Minibinder designs against Ktr system potassium uptake protein A

An aspartate stands out at this site on Ktr system potassium uptake protein A, placing a negative charge beside a stretch of β-sheet rich in leucine, isoleucine and valine. The binder is a 79-residue miniprotein that lays two helices across this surface of the bacterial target. All structures and binding outcomes here are computed predictions, and none comes from an experiment.

Target sequence: MQYAVLGLGRFGSKLATSLFSRGGEVLAVDSDSDAVERIKDHVSHVAIADVTDELSLRSLGLQDMDVAVVAIGEMIETSILATALLKRLGVRRILSRAVNKSQAQILTEVGATEVFSLEDQMGDQIASRLIAPHILESITLSSGHSLVEILPLKSFIGKTLKELNLRAKAGINVIAIKRKVPSINERGENTIKVVLNDLPSPDEKITDDDILVVVGQDERISALSRSFEEEERI

Starting binder sequence: PTKEEIIAEIEATKANRMESMGVLEALKAKIAEIAQLEDKPLRERELKKGHMFLYRLPKHIDYLQRVIDDLIAELARKS

Folding the sequences together gives this model.
Amino acid sequence: MQYAVLGLGRFGSKLATSLFSRGGEVLAVDSDSDAVERIKDHVSHVAIADVTDELSLRSLGLQDMDVAVVAIGEMIETSILATALLKRLGVRRILSRAVNKSQAQILTEVGATEVFSLEDQMGDQIASRLIAPHILESITLSSGHSLVEILPLKSFIGKTLKELNLRAKAGINVIAIKRKVPSINERGENTIKVVLNDLPSPDEKITDDDILVVVGQDERISALSRSFEEEERI
Amino acid sequence: PTKEEIIAEIEATKANRMESMGVLEALKAKIAEIAQLEDKPLRERELKKGHMFLYRLPKHIDYLQRVIDDLIAELARKS
Repeated sequence: MQYAVLGLGRFGSKLATSLFSRGGEVLAVDSDSDAVERIKDHVSHVAIADVTDELSLRSLGLQDMDVAVVAIGEMIETSILATALLKRLGVRRILSRAVNKSQAQILTEVGATEVFSLEDQMGDQIASRLIAPHILESITLSSGHSLVEILPLKSFIGKTLKELNLRAKAGINVIAIKRKVPSINERGENTIKVVLNDLPSPDEKITDDDILVVVGQDERISALSRSFEEEERI
Repeated sequence: PTKEEIIAEIEATKANRMESMGVLEALKAKIAEIAQLEDKPLRERELKKGHMFLYRLPKHIDYLQRVIDDLIAELARKS
């Protein structure tokens, strides 16, 4: 697959090098020769060009790309013109970065296949972690499952795994429990140690010092997170 | 529990075990993908996390098999 990345700021450079490291054929374009120089050995091809110049984009072969990404959202007029030119060149998939709603609407209207906002997405992600810190670690799998370390719901505390029956009722499996216990370090000072129970008994009661290690489908994990948020509002 | 209820629980637990085996294979594939990351601090953190799950998930699969075996024994006593 052939990818073009227009704009080599922090996001654009990371995107371009990540696509290349995963086997993509990548053309990276920026008007700044220093930006191009920094990544030239980490992508397939580089070019120093003005992305608002149709002849430059055509001479670079943008019309032959499977996907083009416009990563220059801060320069609003430039992003809109580049997106429109890519559409005119016949690029089937055009992903354009936006920094506000007006820009996003215009980008869609001029031909972007997808429009995305790093600031809005990151802000939402950080807000979710601050409001609902109960998901501590996760690995998302291509099978549509996730492996998650999660704090127990208030409604779980004092109940056994047997009573909760999370597999049947919530579609998740508890595969281990991590418990914070008082301990003494090498200096004789009081500290907290995390003890892992790899084989939790069905009769073991969940405490508010527990971290549940769970596996489930992504939608089931999301449903559990929503239940946590609902308990916090009460 | 009725004989029919035990049979239903056996089939549900078998399905859960099968699904968990598929998750284990997907986890192995994810770990191989993580091992190819160029960002060393990120690679090391994600590998450590992935290996912890890789250690635990087979134990859970074995536990599900023991539950199946116990349910089968219970069913045999009702026959």

The aspartate is target D198. In the starting model, binder helix 2 meets it with R56 and K59, rests F53 on target I139, L147, V148 and V213, and sets H60 against target N173 and I175. Binder K49 pairs with target E137. On helix 1, N16 and E19 make hydrogen bonds to the target, while V23, A26, L27 and K30 cover the area around target L141 and H145. The starting sequence is the first working design, meaning the best so far, on which the next change is made.

Design 1. E to R at position 38. Taken alone, this variant is predicted to bind about as tightly as the working design. E38 lies in a binder loop and has no lasting contact with the target. The arginine reaches target F20 and S21, away from the main site, and its backbone hydrogen bonds to that of S21. Binder Y55 also picks up target L196 and D198. The added contacts bring no clear benefit, and E38 stays.

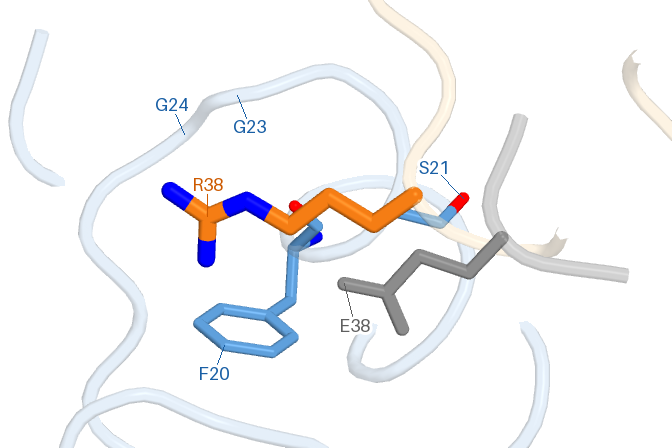
E to R at binder position 38 near target F20, S21, G23 and G24, with the old side chain gray, the new one orange and target residues blue. These views use one predicted model apiece and draw its polar contacts as dashes; only those that persist from model to model count as bonds in the text.

Design 2. V to S at position 23. The binder with this change is a weaker predicted hit than the working design. On helix 1, V23 sits against target H145 and V215, whereas serine only grazes them and L141. Binder K30 also loses target L141. A small polar side chain probably leaves this largely nonpolar patch poorly covered. V23 stays.

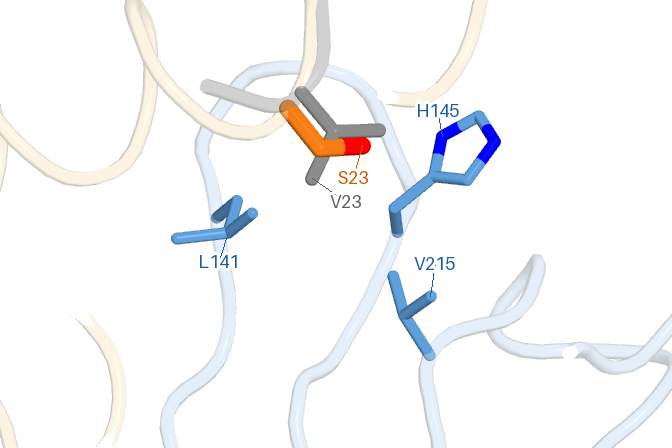
V to S at binder position 23, with target L141, H145 and V215.

Design 3. M to F at position 52. Think of this change as an upgrade to predicted binding. The methionine, on helix 2, has no consistent partner, but the phenylalanine lies against target K178, L196 and V213. Binder R56 also gains a hydrogen bond to the backbone of target D198. A broad, rigid ring plausibly covers the two aliphatic residues and the lysine's carbon chain better than a flexible methionine can. The F52 variant becomes the working design.

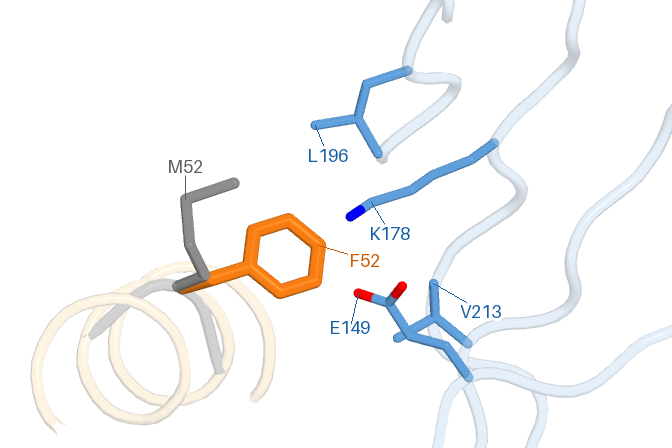
M to F at binder position 52, the old binder overlaid on the new pose, with target E149, K178, L196 and V213.

Design 4. K to L at position 30. On its own, this variant may well bind less tightly than the working design, according to the prediction. Both side chains reach from helix 1 to target L141, and binder F53 even gains target I175, so the contacts do not explain the decline. Having a leucine nearby on the target is evidently not enough to favor one here. K30 stays.

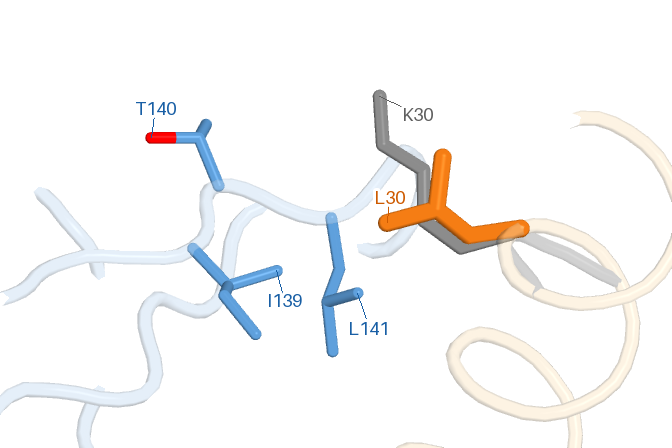
K to L at binder position 30, the old binder overlaid on the new pose, with target I139, T140 and L141.

Design 5. K to R at position 59. This binder is computed to be a stronger hit than the working design. The lysine, on helix 2, forms a salt bridge with target D198, while the arginine only brushes D198 and L199. Nearby, binder R56 gains a salt bridge to D198 and leaves target I175 and A176, and binder F53 gains I175. The benefit may come from this rearrangement, since the arginine's own contacts do not account for it. R59 is carried forward.

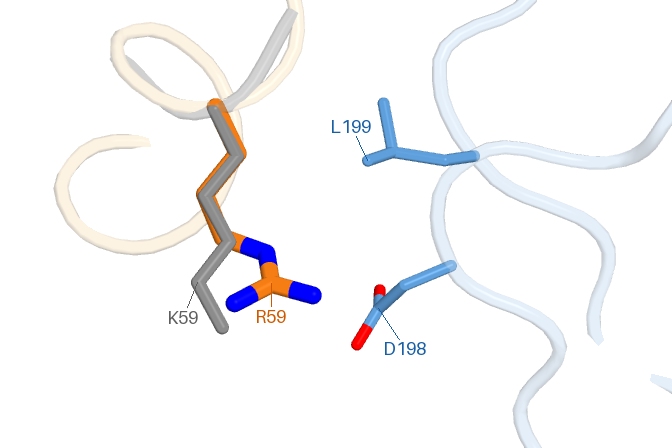
K to R at binder position 59, the old binder overlaid on the new pose, with target D198 and L199.

Design 6. K to Y at position 49. Think of this as a large downgrade to modelled binding. From helix 2, K49 lies along target E137 and I139, forms a salt bridge with E137 and hydrogen bonds to the backbone of target S138. Tyrosine touches these residues and target E149 but makes neither polar link. Binder F52 also loses target K178, and F53 loses target V148. Extra bulk seems a poor substitute for a well-placed positive charge. K49 stays.

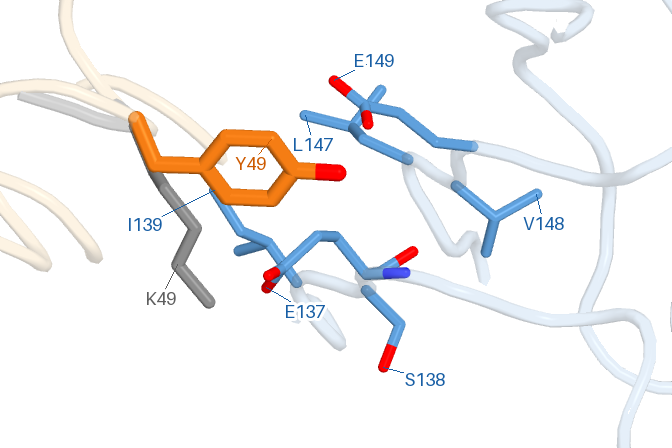
K to Y at binder position 49, the old binder overlaid on the new pose, with target residues including E137, S138, I139 and E149.

Design 7. L to F at position 27, and E to D at position 38. Taken together, these changes are predicted to make binding far weaker than in the working design. L27, on helix 1, rests on target L141 and L147, and phenylalanine adds I139. Neither acid at loop position 38 engages the target. The binder shifts: F52 loses target K178, F53 loses target V148, and R56 trades its salt bridge with target D198 for contact with I175, while binder Y55 hydrogen bonds to D198. The larger ring may push the helices out of place, but neither change is tested separately. Both are dropped.

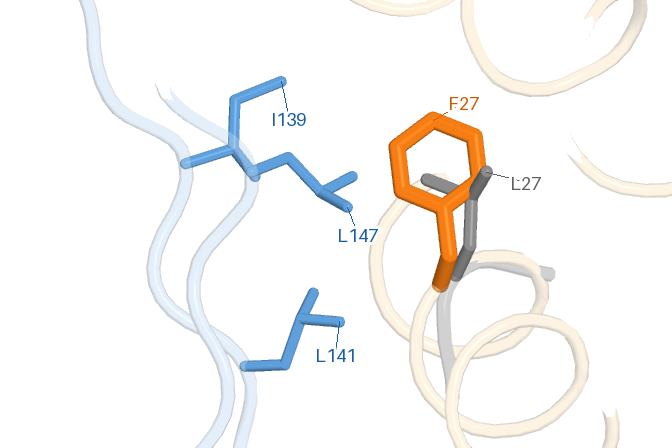
L to F at binder position 27, the old binder overlaid on the new pose, with target I139, L141 and L147.

Design 8. K to I at position 49. The binder with isoleucine is a weaker predicted hit than the working design. It still touches target E137 and I139, but the salt bridge and the hydrogen bond to target S138 are gone, and binder F53 loses I139. Tyrosine and isoleucine both preserve packing and both fall short, which suggests that the lysine's charged tip matters. K49 stays.

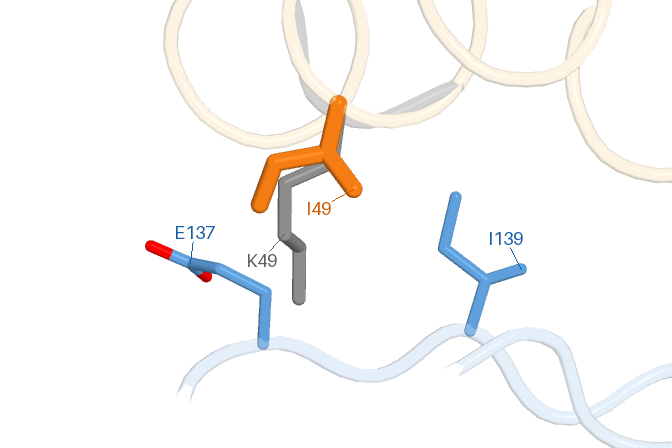
K to I at binder position 49, the old binder overlaid on the new pose, with target E137 and I139.

Design 9. R to G at position 59. Consider this a neutral change for predicted binding. Arginine lightly touches target D198 and L199, and glycine keeps only a faint contact with L199. Binder F53 loses target I175. Since removing the side chain costs so little, the earlier gain over lysine is unlikely to rest on a specific arginine contact. The working design keeps R59.

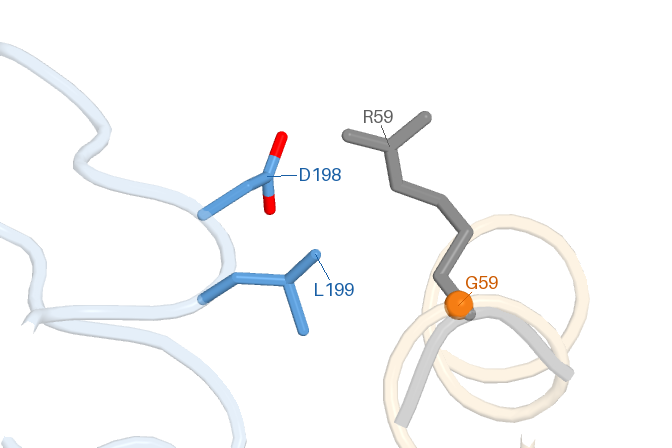
R to G at binder position 59, with target D198 and L199.

Design 10. E to A at position 19. Taken alone, this variant is expected to bind less tightly than the working design. E19, on helix 1, leans on target H145, hydrogen bonds to it and forms a salt bridge with target R167. Alanine holds on to neither residue, presumably because it lacks both the reach and the negative charge. E19 stays.

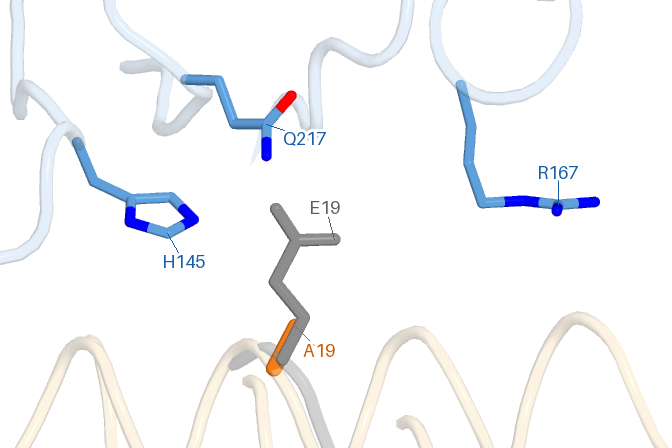
E to A at binder position 19, with target H145, R167 and Q217.

Design 11. R to M at position 66. This binder is modelled as a hit comparable to the working design. R66 lies farther along helix 2 and just skims target L199, and methionine makes no persistent contact. The position appears too peripheral for this swap to matter. R66 stays.

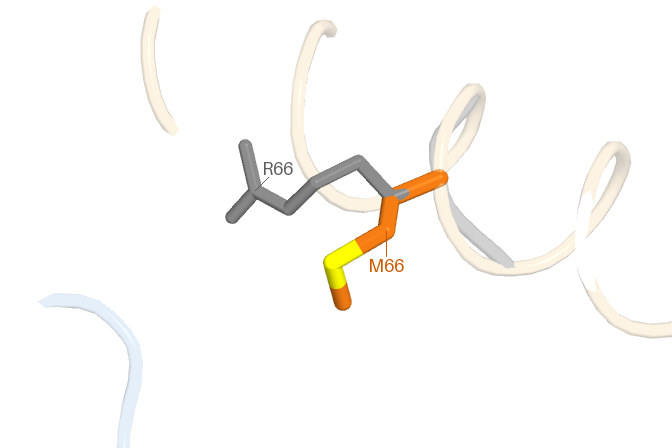
R to M at binder position 66, the old binder overlaid on the new pose, with no target residue close enough to draw.

Design 12. A to G at position 26, and R to K at position 56. Think of the pair as a downgrade to predicted binding. A26, on helix 1, sits on target L141, which glycine hardly reaches. Binder L27 moves from target L141 and L147 to I139, and binder V23 picks up L147. On helix 2, K56 keeps the salt bridge to target D198, adds a hydrogen bond to its backbone and exchanges target L196 for I175 and A176. Glycine may loosen both the helix and its packing, though the effects of the changes cannot be separated. Neither is kept.

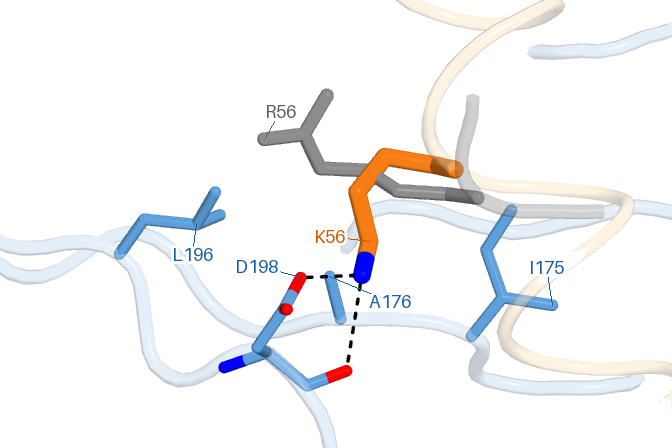
R to K at binder position 56, with target I175, A176, L196 and D198.

Design 13. K to T at position 30, and F to Q at position 52. With both changes, the variant is predicted to bind far less tightly than the working design. K30 here touches target I139 and L141, and threonine retains only L141. Glutamine gives up the ring's contacts with target K178, L196 and V213 and merely grazes E149. Binder F53 and H60 also lose target I175 and N173, respectively. Uncovering the nonpolar patch is a likely cost, consistent with design 3, but threonine may contribute too. Both are dropped.

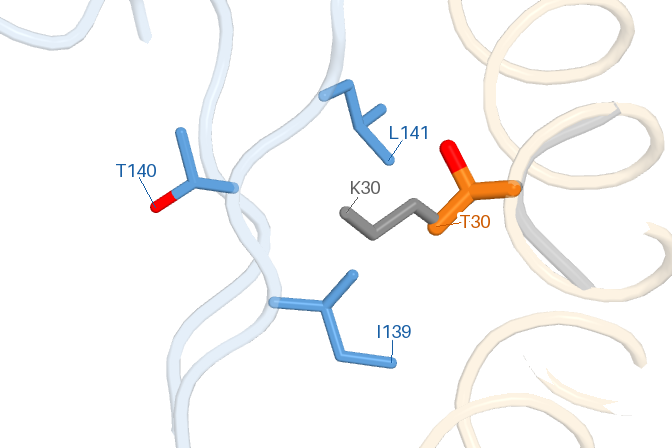
K to T at binder position 30, the old binder overlaid on the new pose, with target I139, T140 and L141.

Design 14. P to A at position 58, and H to F at position 60. The binder with this pair is a stronger predicted hit than the working design. F60 keeps the histidine's contacts with target N173 and I175 and adds L199, while packing shifts elsewhere on both helices. Position 58 engages the target in neither form, but proline tends to strain a helix and alanine favors one. A more hydrophobic ring, a steadier helix 2 or both could explain the gain. Both changes enter the working design.

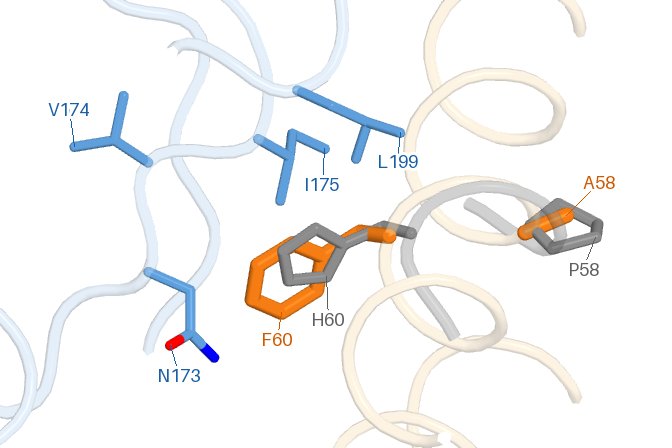
H to F at binder position 60 and P to A at position 58, the old binder overlaid on the new pose, with target N173, V174, I175 and L199.

Design 15. P to E at position 41. Think of this change as neutral for computed binding. Neither residue makes lasting contact with the target. Position 41 is near the beginning of helix 2, where proline is generally well tolerated, so there may be little strain to relieve. P41 stays.

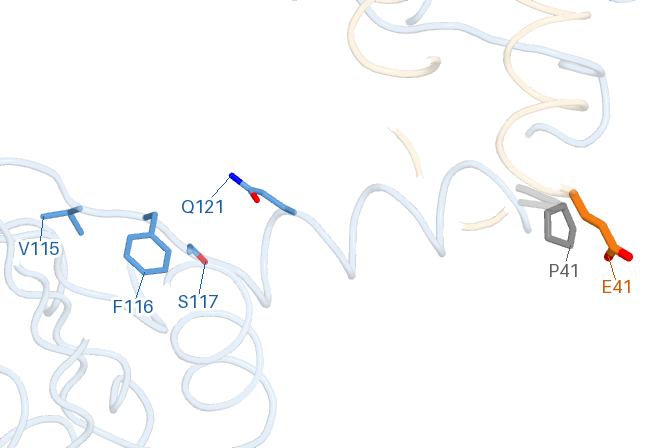
P to E at binder position 41, with target V115, F116, S117 and Q121.

Design 16. R to I at position 56. Taken alone, this variant is predicted to bind about as tightly as the working design. Isoleucine loses the salt bridge to target D198 but still lies against I175, L196 and D198, and it adds A176. Binder Y55 gains a hydrogen bond to D198, while F60 loses target L199. The new contacts may offset the lost ones. R56 stays.

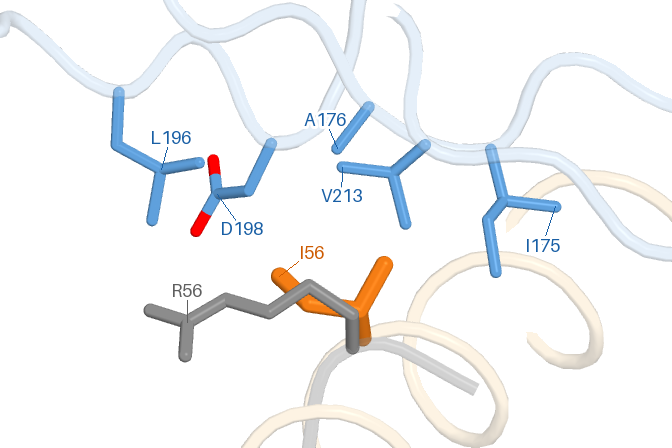
R to I at binder position 56, with target I175, A176, L196, D198 and V213.

The best overall is design 14, which carries M to F at position 52, K to R at position 59, P to A at position 58 and H to F at position 60. It is predicted to bind far better than the start, and its interface is modelled with confidence. In that model, binder R59 forms a salt bridge with target D198 and joins binder F60 and Y63 around target L199.

Final binder sequence: PTKEEIIAEIEATKANRMESMGVLEALKAKIAEIAQLEDKPLRERELKKGHFFLYRLARFIDYLQRVIDDLIAELARKS

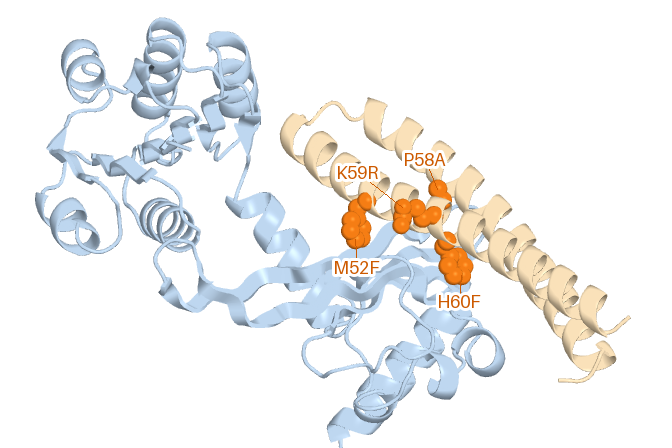
The whole final complex, with the target pale blue, the binder pale orange and the side chains that differ from the start as orange spheres.

Against this target, the predictions favor nonpolar cover for the sheet, flanked by matched charges. On binder helix 2, that means phenylalanine at 52 over target K178, L196 and V213, and phenylalanine at 60 by target I175 and L199, the latter tested only together with alanine at 58. On helix 1, they favor compact nonpolar residues: valine at 23 and, on the evidence of paired changes, alanine at 26 and leucine at 27. Binder F53 and N16 also sit in the interface but are never varied.

The favored charges are binder K49, facing target E137 and the S138 backbone, and binder E19, facing target H145 and R167. Lysine is also preferred at 30, for unclear reasons. Target D198 seems less demanding, since isoleucine at binder position 56 or glycine at 59 does about as well as arginine, although lysine at 59 does worse. The predictions argue against uncharged replacements at 19 and 49, serine at 23 and leucine at 30 and, less certainly, against glycine at 26, a bulky ring at 27 and a polar side chain at 52. The single changes at 38, 41 and 66, outside the heart of the interface, make little predicted difference.